Design review of a nanobody against anthranilate synthase component II

The starting design was a 121-residue nanobody (VHH) directed at anthranilate synthase component II from Porphyromonas, possibly a single domain of that protein.

Target sequence: MREVLFIDNHDSFVYNIVELWRRYVEHSLRVCSIDEAERQDLSAVAGVLLSPGPGLPSELPSLMRLIDRCVRSPEPVPLLGICLGHQAIAEYCGGRLLHLSLPSHGMASSLDILCHRAALQGVPEGSVVGRYHSWVVDHEHLPNCLEPLAMSSEDGSLMALRHRDLPMWGLQFHPESIITHRGERYLKNWADTLMY

Starting nanobody sequence: QVQLVESGGGLVQAGDSLRLSCAASGLFSSSVSLGWFRQAPGREREFVASITSNGIANYGTDSVKGRFAISRDNAKNTMYLQMNSLKPEDTAVYYCAADGAPSPYYLIVYWGQGTQVTVSS

Predicted structure:
């Protein structure tokens, strides 16, 4: 049985994402470091979940190499990126990040849903999500290969995206936050696309 | 060290009001969101209400909107849930929760021990 790899570069904490996944998502998940992932045979995994984390994607070349390996595999490996991981996917595809003038820490956004597909399948308009970030993907210069799925009603920040052709999804918000109502459904929507 | 302690639960009659309190310690060195969840026997834990670091409240199901009100007093490090027009369906253990960010990399959710609310018909 092929597992989902949850990429965690810092293993000193128990992530609520992992607990949320294991509680509500039936697909097997294994936590591993980026170094372990570089040694992993990607044809043997169902998908790769990119965690939140420090800094900017340009500061983590190993993360960018892992994304490249997933994309270049004979069958592209499904990717879901959360916060930092979402930003890494966007930058890999040619997008760029903007620094927020007012950091979003412990804040909520209501989703303005542009497309009820991918991570947003079955998600009601105005669903509330929790935000913990200082950077956002520049949606005004989003590469054509990326489709915006949802925006913040409050500040217009890009909250979710997918690649139009490749199995790559991103969420700027934290599904595991207490602010994010029914946060498990975003993870389930991705997991339902994976093969065993 | 983060600690969340709920109080104010009890046994009441349908139509009564209760006010739950959550005393938080160790949280106010950072901006955090707070919330209330509940779990009835044999059911999944469900979201009741949350309040952002700047005081914006959000509510769960339609059945709680208009009856429950969440608030916070940052000077006292305390969050409240005012529950009005209580129904037997509101019977549950109520948990205080907080999004914690002990570092810029990780989001950890902290939970209280819970306080029982029982509403007789």
């Amino acid at each position: 049985m092929r597992e989902v790899l949850f990429i965690d570069n810092h293993d000193s904490f128990v992530y609520n994402i992992v607990e949320l996944w294991r509680r509500y998502v039936e697909h097997s998940l294994r936590v591993c470091s980026i170094d372990e992932a570089e040694r992993q045979d990607l044809s043997a995994v169902a998908g790769v979940l990119l965690s939140p984390g420090p800094g900017l994607p340009s500061e983590l070349p190993s993360l960018m190499r892992l994304i490249d390996r997933c994309v270049r595999s004979p069958e592209p490996v499904p990717l879901l990126g959360i916060c930092l991981g979402h930003q890494a996917i966007a930058e890999y595809c040619g997008g760029r990040l903007l620094h927020l003038s007012l950091p979003s820490h412990g804040m909520a956004s209501s989703l303005d849903i542009l497309c009820h597909r991918a991570a947003l399948q079955g998600v009601p308009e105005g669903s509330v999500v929790g935000r913990y970030h200082s950077w956002v993907v520049d949606h005004e210069h989003l590469p054509n290969c990326l489709e915006p799925l949802a925006m913040s009603s409050e500040d217009g920040s890009l909250m979710a995206l997918r690649h139009r052709d490749l199995p790559m999804w991103g969420l700027q918000f934290h599904p595991e936050s207490i602010i994010t109502h029914r946060g498990e459904r975003y993870l389930k929507n991705w997991a339902d696309t994976l093969m065993y | 060290q983060v600690q969340l302690v709920e109080s104010g639960g009890g046994l009441v009659q349908a139509g009564d009001s209760l006010r739950l309190s959550c005393a938080a310690s160790g949280l106010f060195s950072s901006s955090v969101s707070l919330g209330w969840f509940r779990q009835a026997p044999g059911r999944e834990r469900e979201f009741v209400a949350s309040i952002t670091s700047n005081g914006i409240a959000n509510y769960g199901t339609d059945s709680v909107k208009g009856r429950f009100a969440i608030s916070r007093d940052n000077a006292k490090n305390t969050m409240y849930l005012q529950m009005n027009s209580l129904k037997p369906e509101d019977t549950a253990v109520y948990y205080c929760a907080a999004d914690g960010a002990p570092s810029p990399y990780y989001l950890i959710v902290y939970w209280g021990q819970g306080t029982q609310v029982t509403v007789s018909s």

Residues are numbered sequentially along each chain, not by an antibody scheme. All structures and effects came from comparing computed models, not from measurement.

The binder's CDR3 lay across target residues F13, N16, G53, P54, Y132 and the loop from H174 to I178. CDR1 and CDR2 met the target strand carrying G106, M107 and A108. In the framework, F37 rested on target I178, F47 rested on target H181, and E44 formed a salt bridge with target R23. Each step made one substitution in the incumbent, the best design up to that point.

Step 1. D99G removed a CDR3 aspartate that packed against target Y132, S177 and I178, hydrogen bonding to the first two and to the backbone of I178. The predicted consequence for complex formation was a large loss. No reliable pose emerged, suggesting that the carboxylate had anchored the loop.

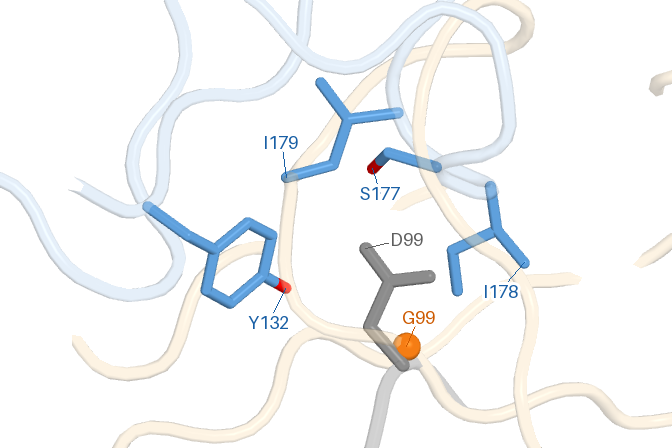
D99G overlaid on the earlier pose, with the old side chain gray, the new residue orange, and target Y132, S177, I178 and I179 blue. Each close-up shows one of several predicted models, with close polar atoms joined by dashes; the text follows the consensus of the predictions, so the two can differ.

Step 2. D99L put a hydrocarbon of similar size in place of the same aspartate, against target Y132, S177 and I178. This variant was a far weaker predicted binder than the incumbent. Its placement was uncertain, probably because leucine could fill space but could not accept hydrogen bonds.

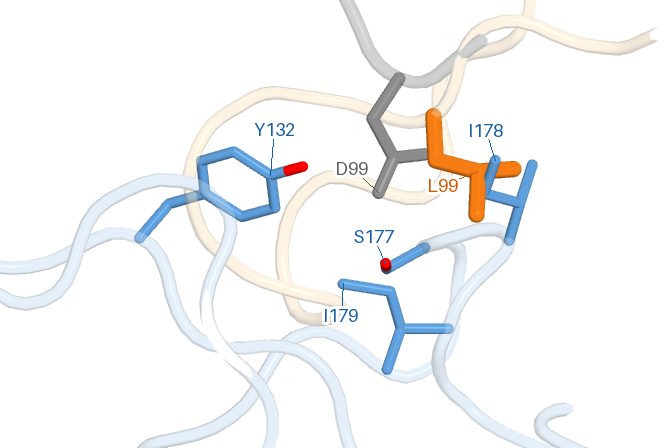
D99L overlaid on the earlier pose, beside target Y132, S177, I178 and I179.

Step 3. D99S offered a small hydroxyl to the aspartate's partners, target Y132, S177 and I178. Modelled binding was severely impaired. Again no dependable pose was found. Polarity alone seemed insufficient, as serine lacked the carboxylate's reach and charge.

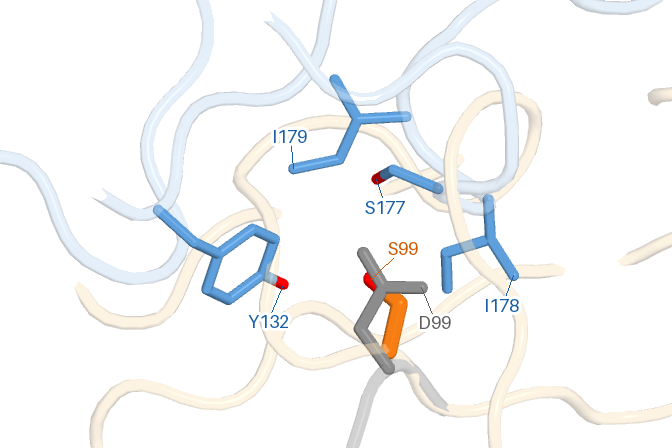
D99S overlaid on the earlier pose, beside target Y132, S177, I178 and I179.

Step 4. Y106W enlarged a CDR3 tyrosine that packed on target H10, F13 and Y15 and hydrogen bonded to the H10 backbone. In the model, binding appeared neither better nor worse, and the starting design remained the incumbent. Tryptophan kept F13 and reached target G53 and P54, while binder V109 gained a backbone hydrogen bond to target N16. The new contacts may have offset those given up.

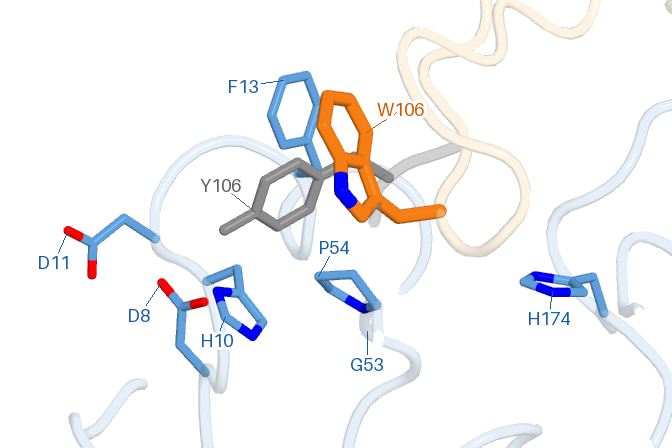
Y106W among target H10, F13, G53, P54 and H174.

Step 5. T52E introduced a charge in CDR2, where threonine lay against target M107 and A108. The substitution was expected to weaken the complex. The variant could not be placed with confidence; a long, charged side chain probably suited this nonpolar patch poorly.

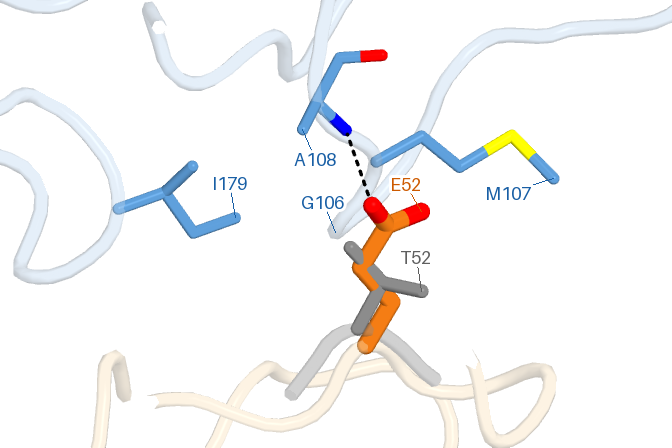
T52E beside target G106, M107, A108 and I179.

Step 6. L107I moved the branch point of a CDR3 side chain packed against target Y132, H174, E176 and S177. The predicted effect on binding was positive, and this design became the incumbent. Isoleucine kept the same partners, while neighbouring binder Y106 traded packing on target H10 and Y15 for V14. Branching nearer the backbone may have settled the loop, though the contacts gave no clear explanation.

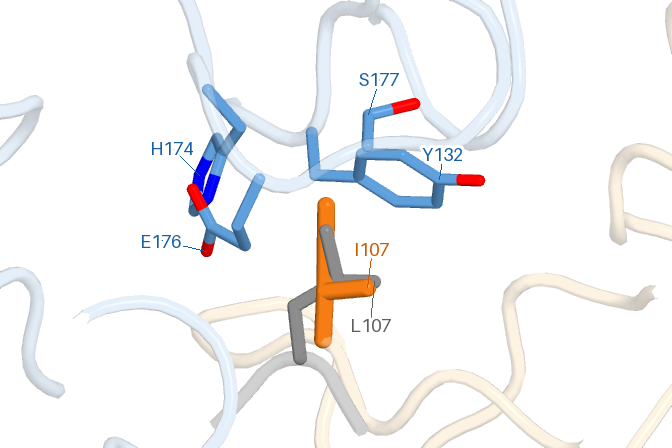
L107I against target Y132, H174, E176 and S177.

Step 7. D99E lengthened by one methylene the acid bonded to target Y132, S177 and I178. The computed result was a large loss in binding. Glutamate kept those bonds, but binder S53 lost its hydrogen bonds to the target G106 backbone, and binder P104 left target H105. The extra length probably displaced the binder from that strand.

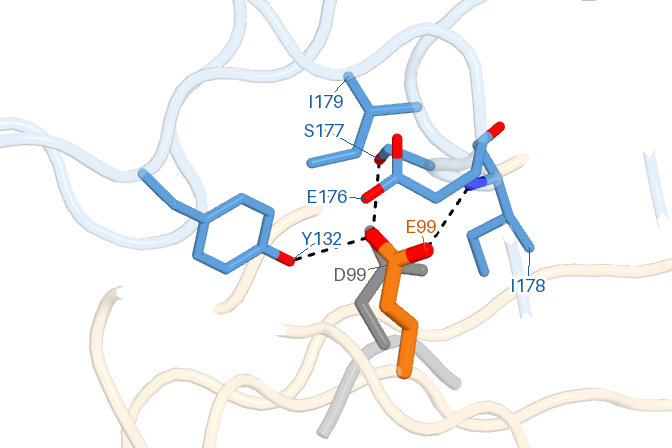
D99E with target Y132, E176, S177, I178 and I179.

Step 8. S33Y placed a ring in CDR1, where serine hydrogen bonded to the target G106 backbone and touched I179. The variant was predicted to bind much more weakly than the incumbent. Tyrosine made wider contact, bonding to the target backbone from G106 to A108 and packing on Y132 and I178. However, binder A97 lost target I178 and binder Y106 lost target V14, suggesting that the bulk disturbed the fit elsewhere.

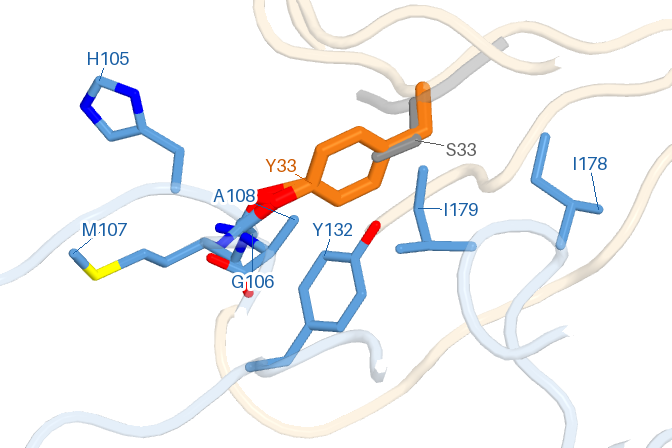
S33Y among target G106, M107, A108, Y132, I178 and I179.

Step 9. Y105G removed a CDR3 ring that rested on target G53 and P54. Predicted binding was greatly improved, and the design, now carrying L107I and Y105G, became the incumbent. The glycine backbone hydrogen bonded to target H174, and binder S103 gained packing on target F13, while binder P104 left target H105. Without a side chain here, the loop could probably seat more closely.

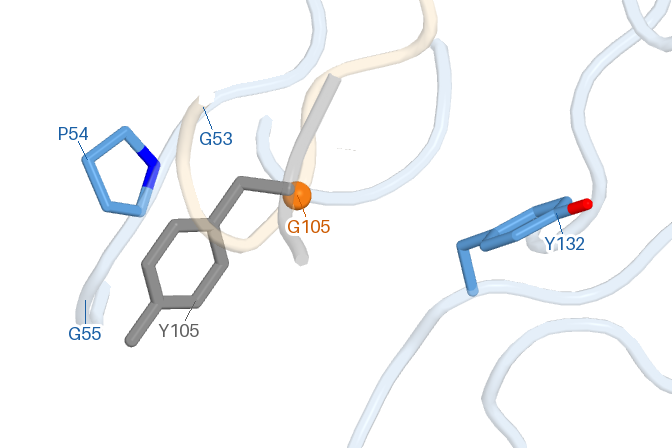
Y105G near target G53, P54, G55 and Y132.

Step 10. G105V put a branched side chain on the glycine whose backbone bonded to target H174. In the model, this left the binder much worse at binding. Valine packed on target G53 and P54, as tyrosine had, and the H174 bond disappeared. Binder S103 and Y106 also lost target F13 and V14, respectively. The position seemed to need glycine's small size or backbone freedom.

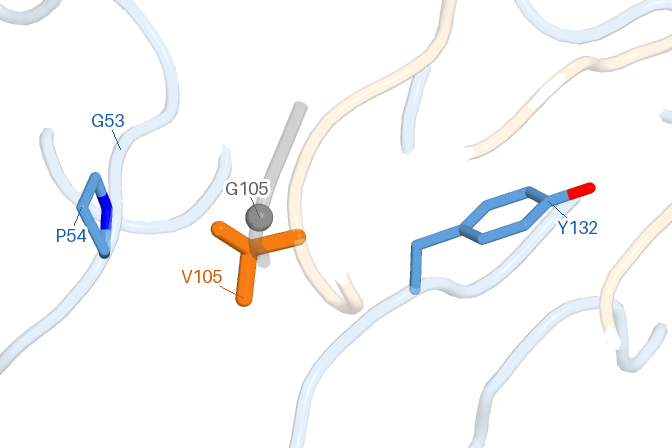
G105V near target G53, P54 and Y132.

Step 11. D99E was tried again, now alongside G105, with the aspartate still bonded to target Y132, S177 and I178. It was expected to weaken the complex greatly. Glutamate retained those bonds and some contacts formed elsewhere in CDR3, but binder S33, T52 and S53 lost interactions with target Y132, A108 and G106, respectively. The longer acid again appeared to unseat the neighbouring loops.

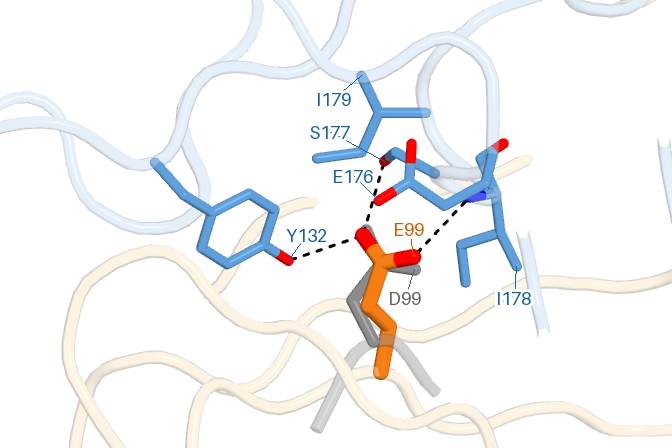
D99E in the G105 background, with target Y132, E176, S177, I178 and I179.

Step 12. P102L replaced a CDR3 proline that packed on target F13. The modelled effect on binding was negative. Leucine still touched F13, and binder A101 and G105 picked up target Y132, but binder T52, S103 and Y106 lost target A108, F13 and V14, respectively. Proline's rigidity may have helped to shape the loop.

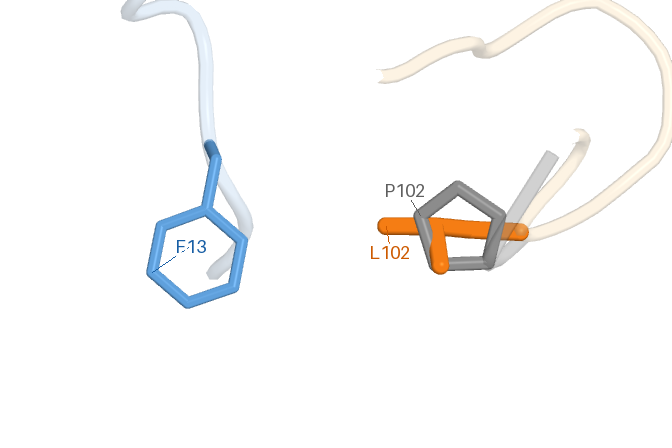
P102L beside target F13.

Step 13. A101L enlarged a CDR3 alanine that had no consistent contact with the target. It made no appreciable difference to predicted complex formation and was not carried forward. Leucine reached target Y132 and binder P104 met target P54, but binder G105 lost its bond to target H174. These changes may have cancelled out.

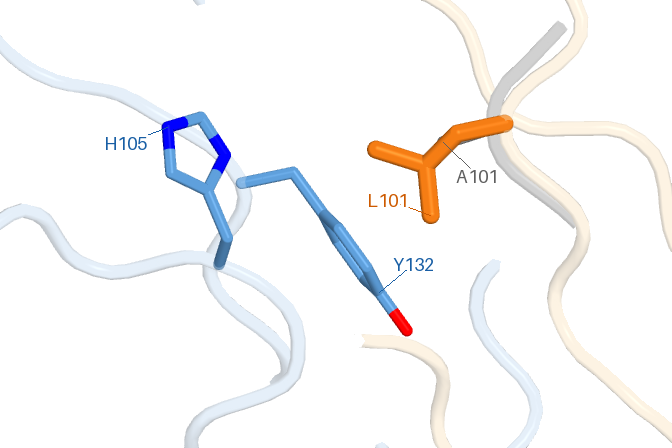
A101L near target H105 and Y132.

Step 14. F28T replaced a CDR1 phenylalanine that made no lasting contact with the target. The variant was a weaker predicted binder than the incumbent. Threonine also stayed clear of the target, yet binder S103 lost target F13 and binder G105 lost target H174. The ring may have supported the binder's own loops, but direct contacts did not explain the result.

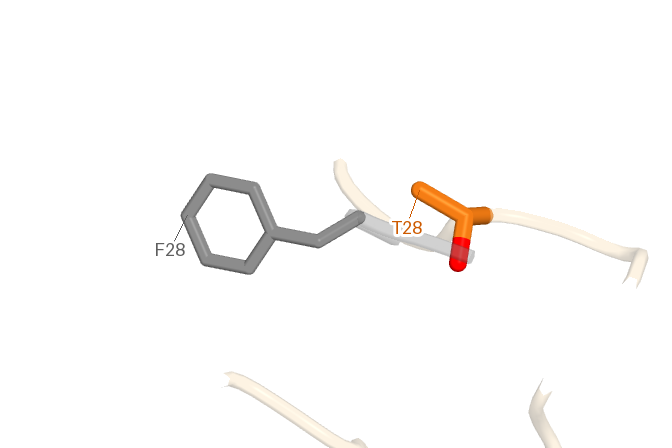
F28T, with no target residue close enough to be drawn.

Step 15. G35P put proline at the end of CDR1, where glycine only grazed target I178. Computed binding was badly impaired. No trustworthy pose remained. Proline restricts the backbone and lacks an amide hydrogen, so it may have distorted the binder's strand.

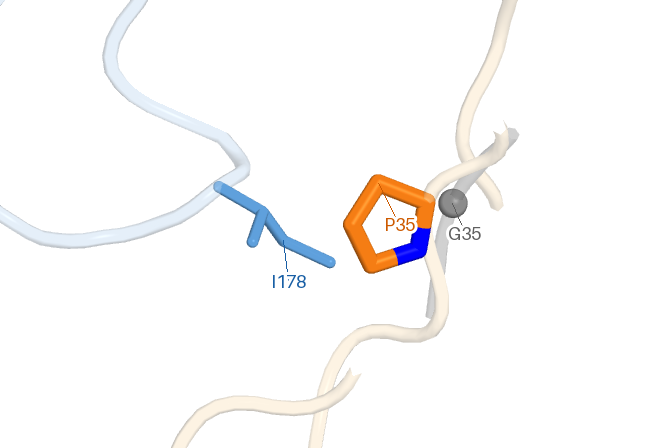
G35P overlaid on the earlier pose, beside target I178.

Step 16. Y106F removed the hydroxyl from a ring that now lay against target H10, F13, V14, P52, G53 and P54. In the model, the binder appeared worse at binding. Phenylalanine kept all but V14, while binder S103 lost target F13 and binder A101 gained target Y132. Since tryptophan had been tolerated earlier, the site may prefer a larger ring bearing a polar group.

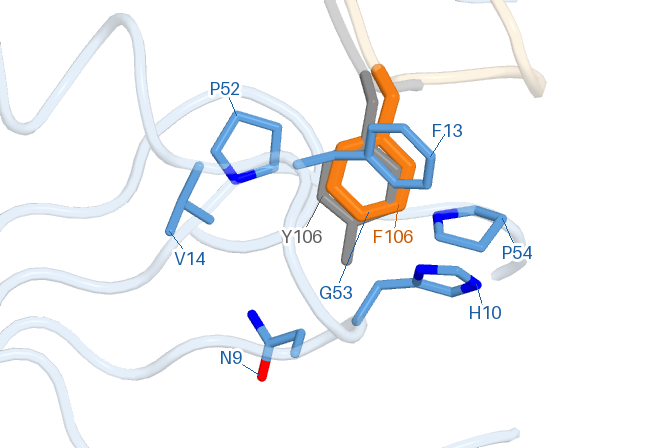
Y106F among target H10, F13, V14, P52, G53 and P54.

Step 17. V32L lengthened a CDR1 valine in marginal contact with target G106 and Y132. This was expected to weaken the complex. Leucine made no stable target contact. Binder A101 gained target Y132, but binder S53 lost its bonds to target G106 and binder S103 left target F13. The larger residue probably shifted the adjacent loops.

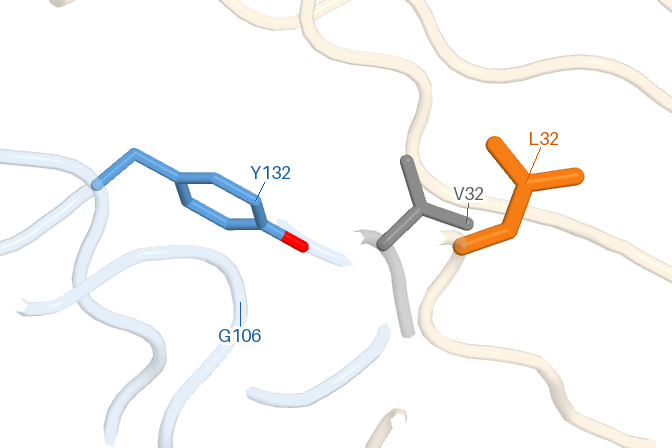
V32L near target G106 and Y132.

Step 18. V109H replaced a CDR3 valine that packed on target N16 and I178 and bonded through its backbone to N16. The predicted effect on binding was strongly negative. Histidine still touched N16 and bonded to the target E176 backbone, but lost the N16 bond and the I178 packing. A compact nonpolar side chain probably fitted this space better.

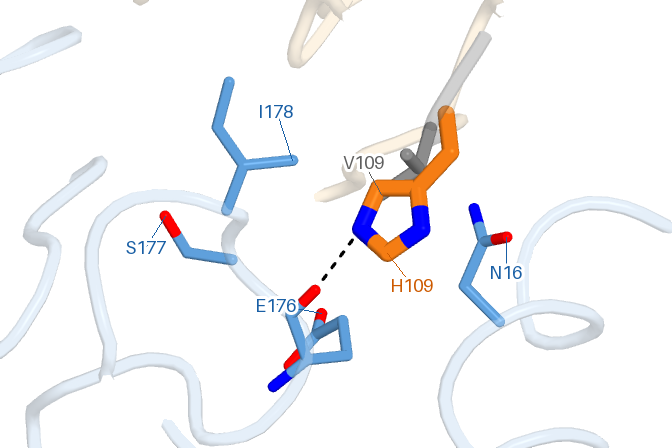
V109H with target N16, E176, S177 and I178.

The best design overall was that of step 9, carrying L107I and Y105G. It had a confidently modelled interface and was predicted to bind far better than the start.

Final nanobody sequence: QVQLVESGGGLVQAGDSLRLSCAASGLFSSSVSLGWFRQAPGREREFVASITSNGIANYGTDSVKGRFAISRDNAKNTMYLQMNSLKPEDTAVYYCAADGAPSPGYIIVYWGQGTQVTVSS

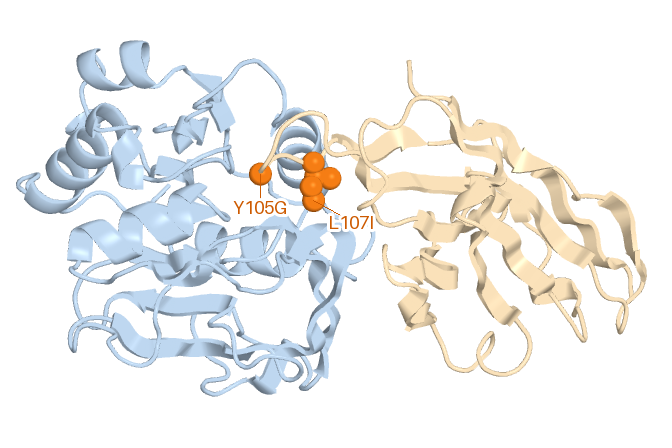
The final complex, with the target pale blue, the binder pale orange and the substituted residues as orange spheres.

Against this target, the predictions favored a short carboxylate at binder position 99, facing target Y132, S177 and the I178 backbone; even glutamate was a poor replacement. They favored glycine at binder 105 near target H174, isoleucine over leucine at 107, and a compact nonpolar residue at 109 against target N16 and I178. Around target F13, they preferred proline at binder 102 and tyrosine at 106, where tryptophan was comparable in the starting design. Along the target strand from G106 to A108, they favored small, uncharged residues at binder 33 and 52, with the backbone bonds of binder S53 intact. The framework contacts with target R23, I178 and H181 persisted but were never varied.

The models argued against added bulk at binder 32, 33 or 105, proline at 35, glutamate at 52, histidine at 109, and replacing F28 with threonine. Extra contacts at a substituted position did not ensure better predicted binding, and often came with losses elsewhere in the interface.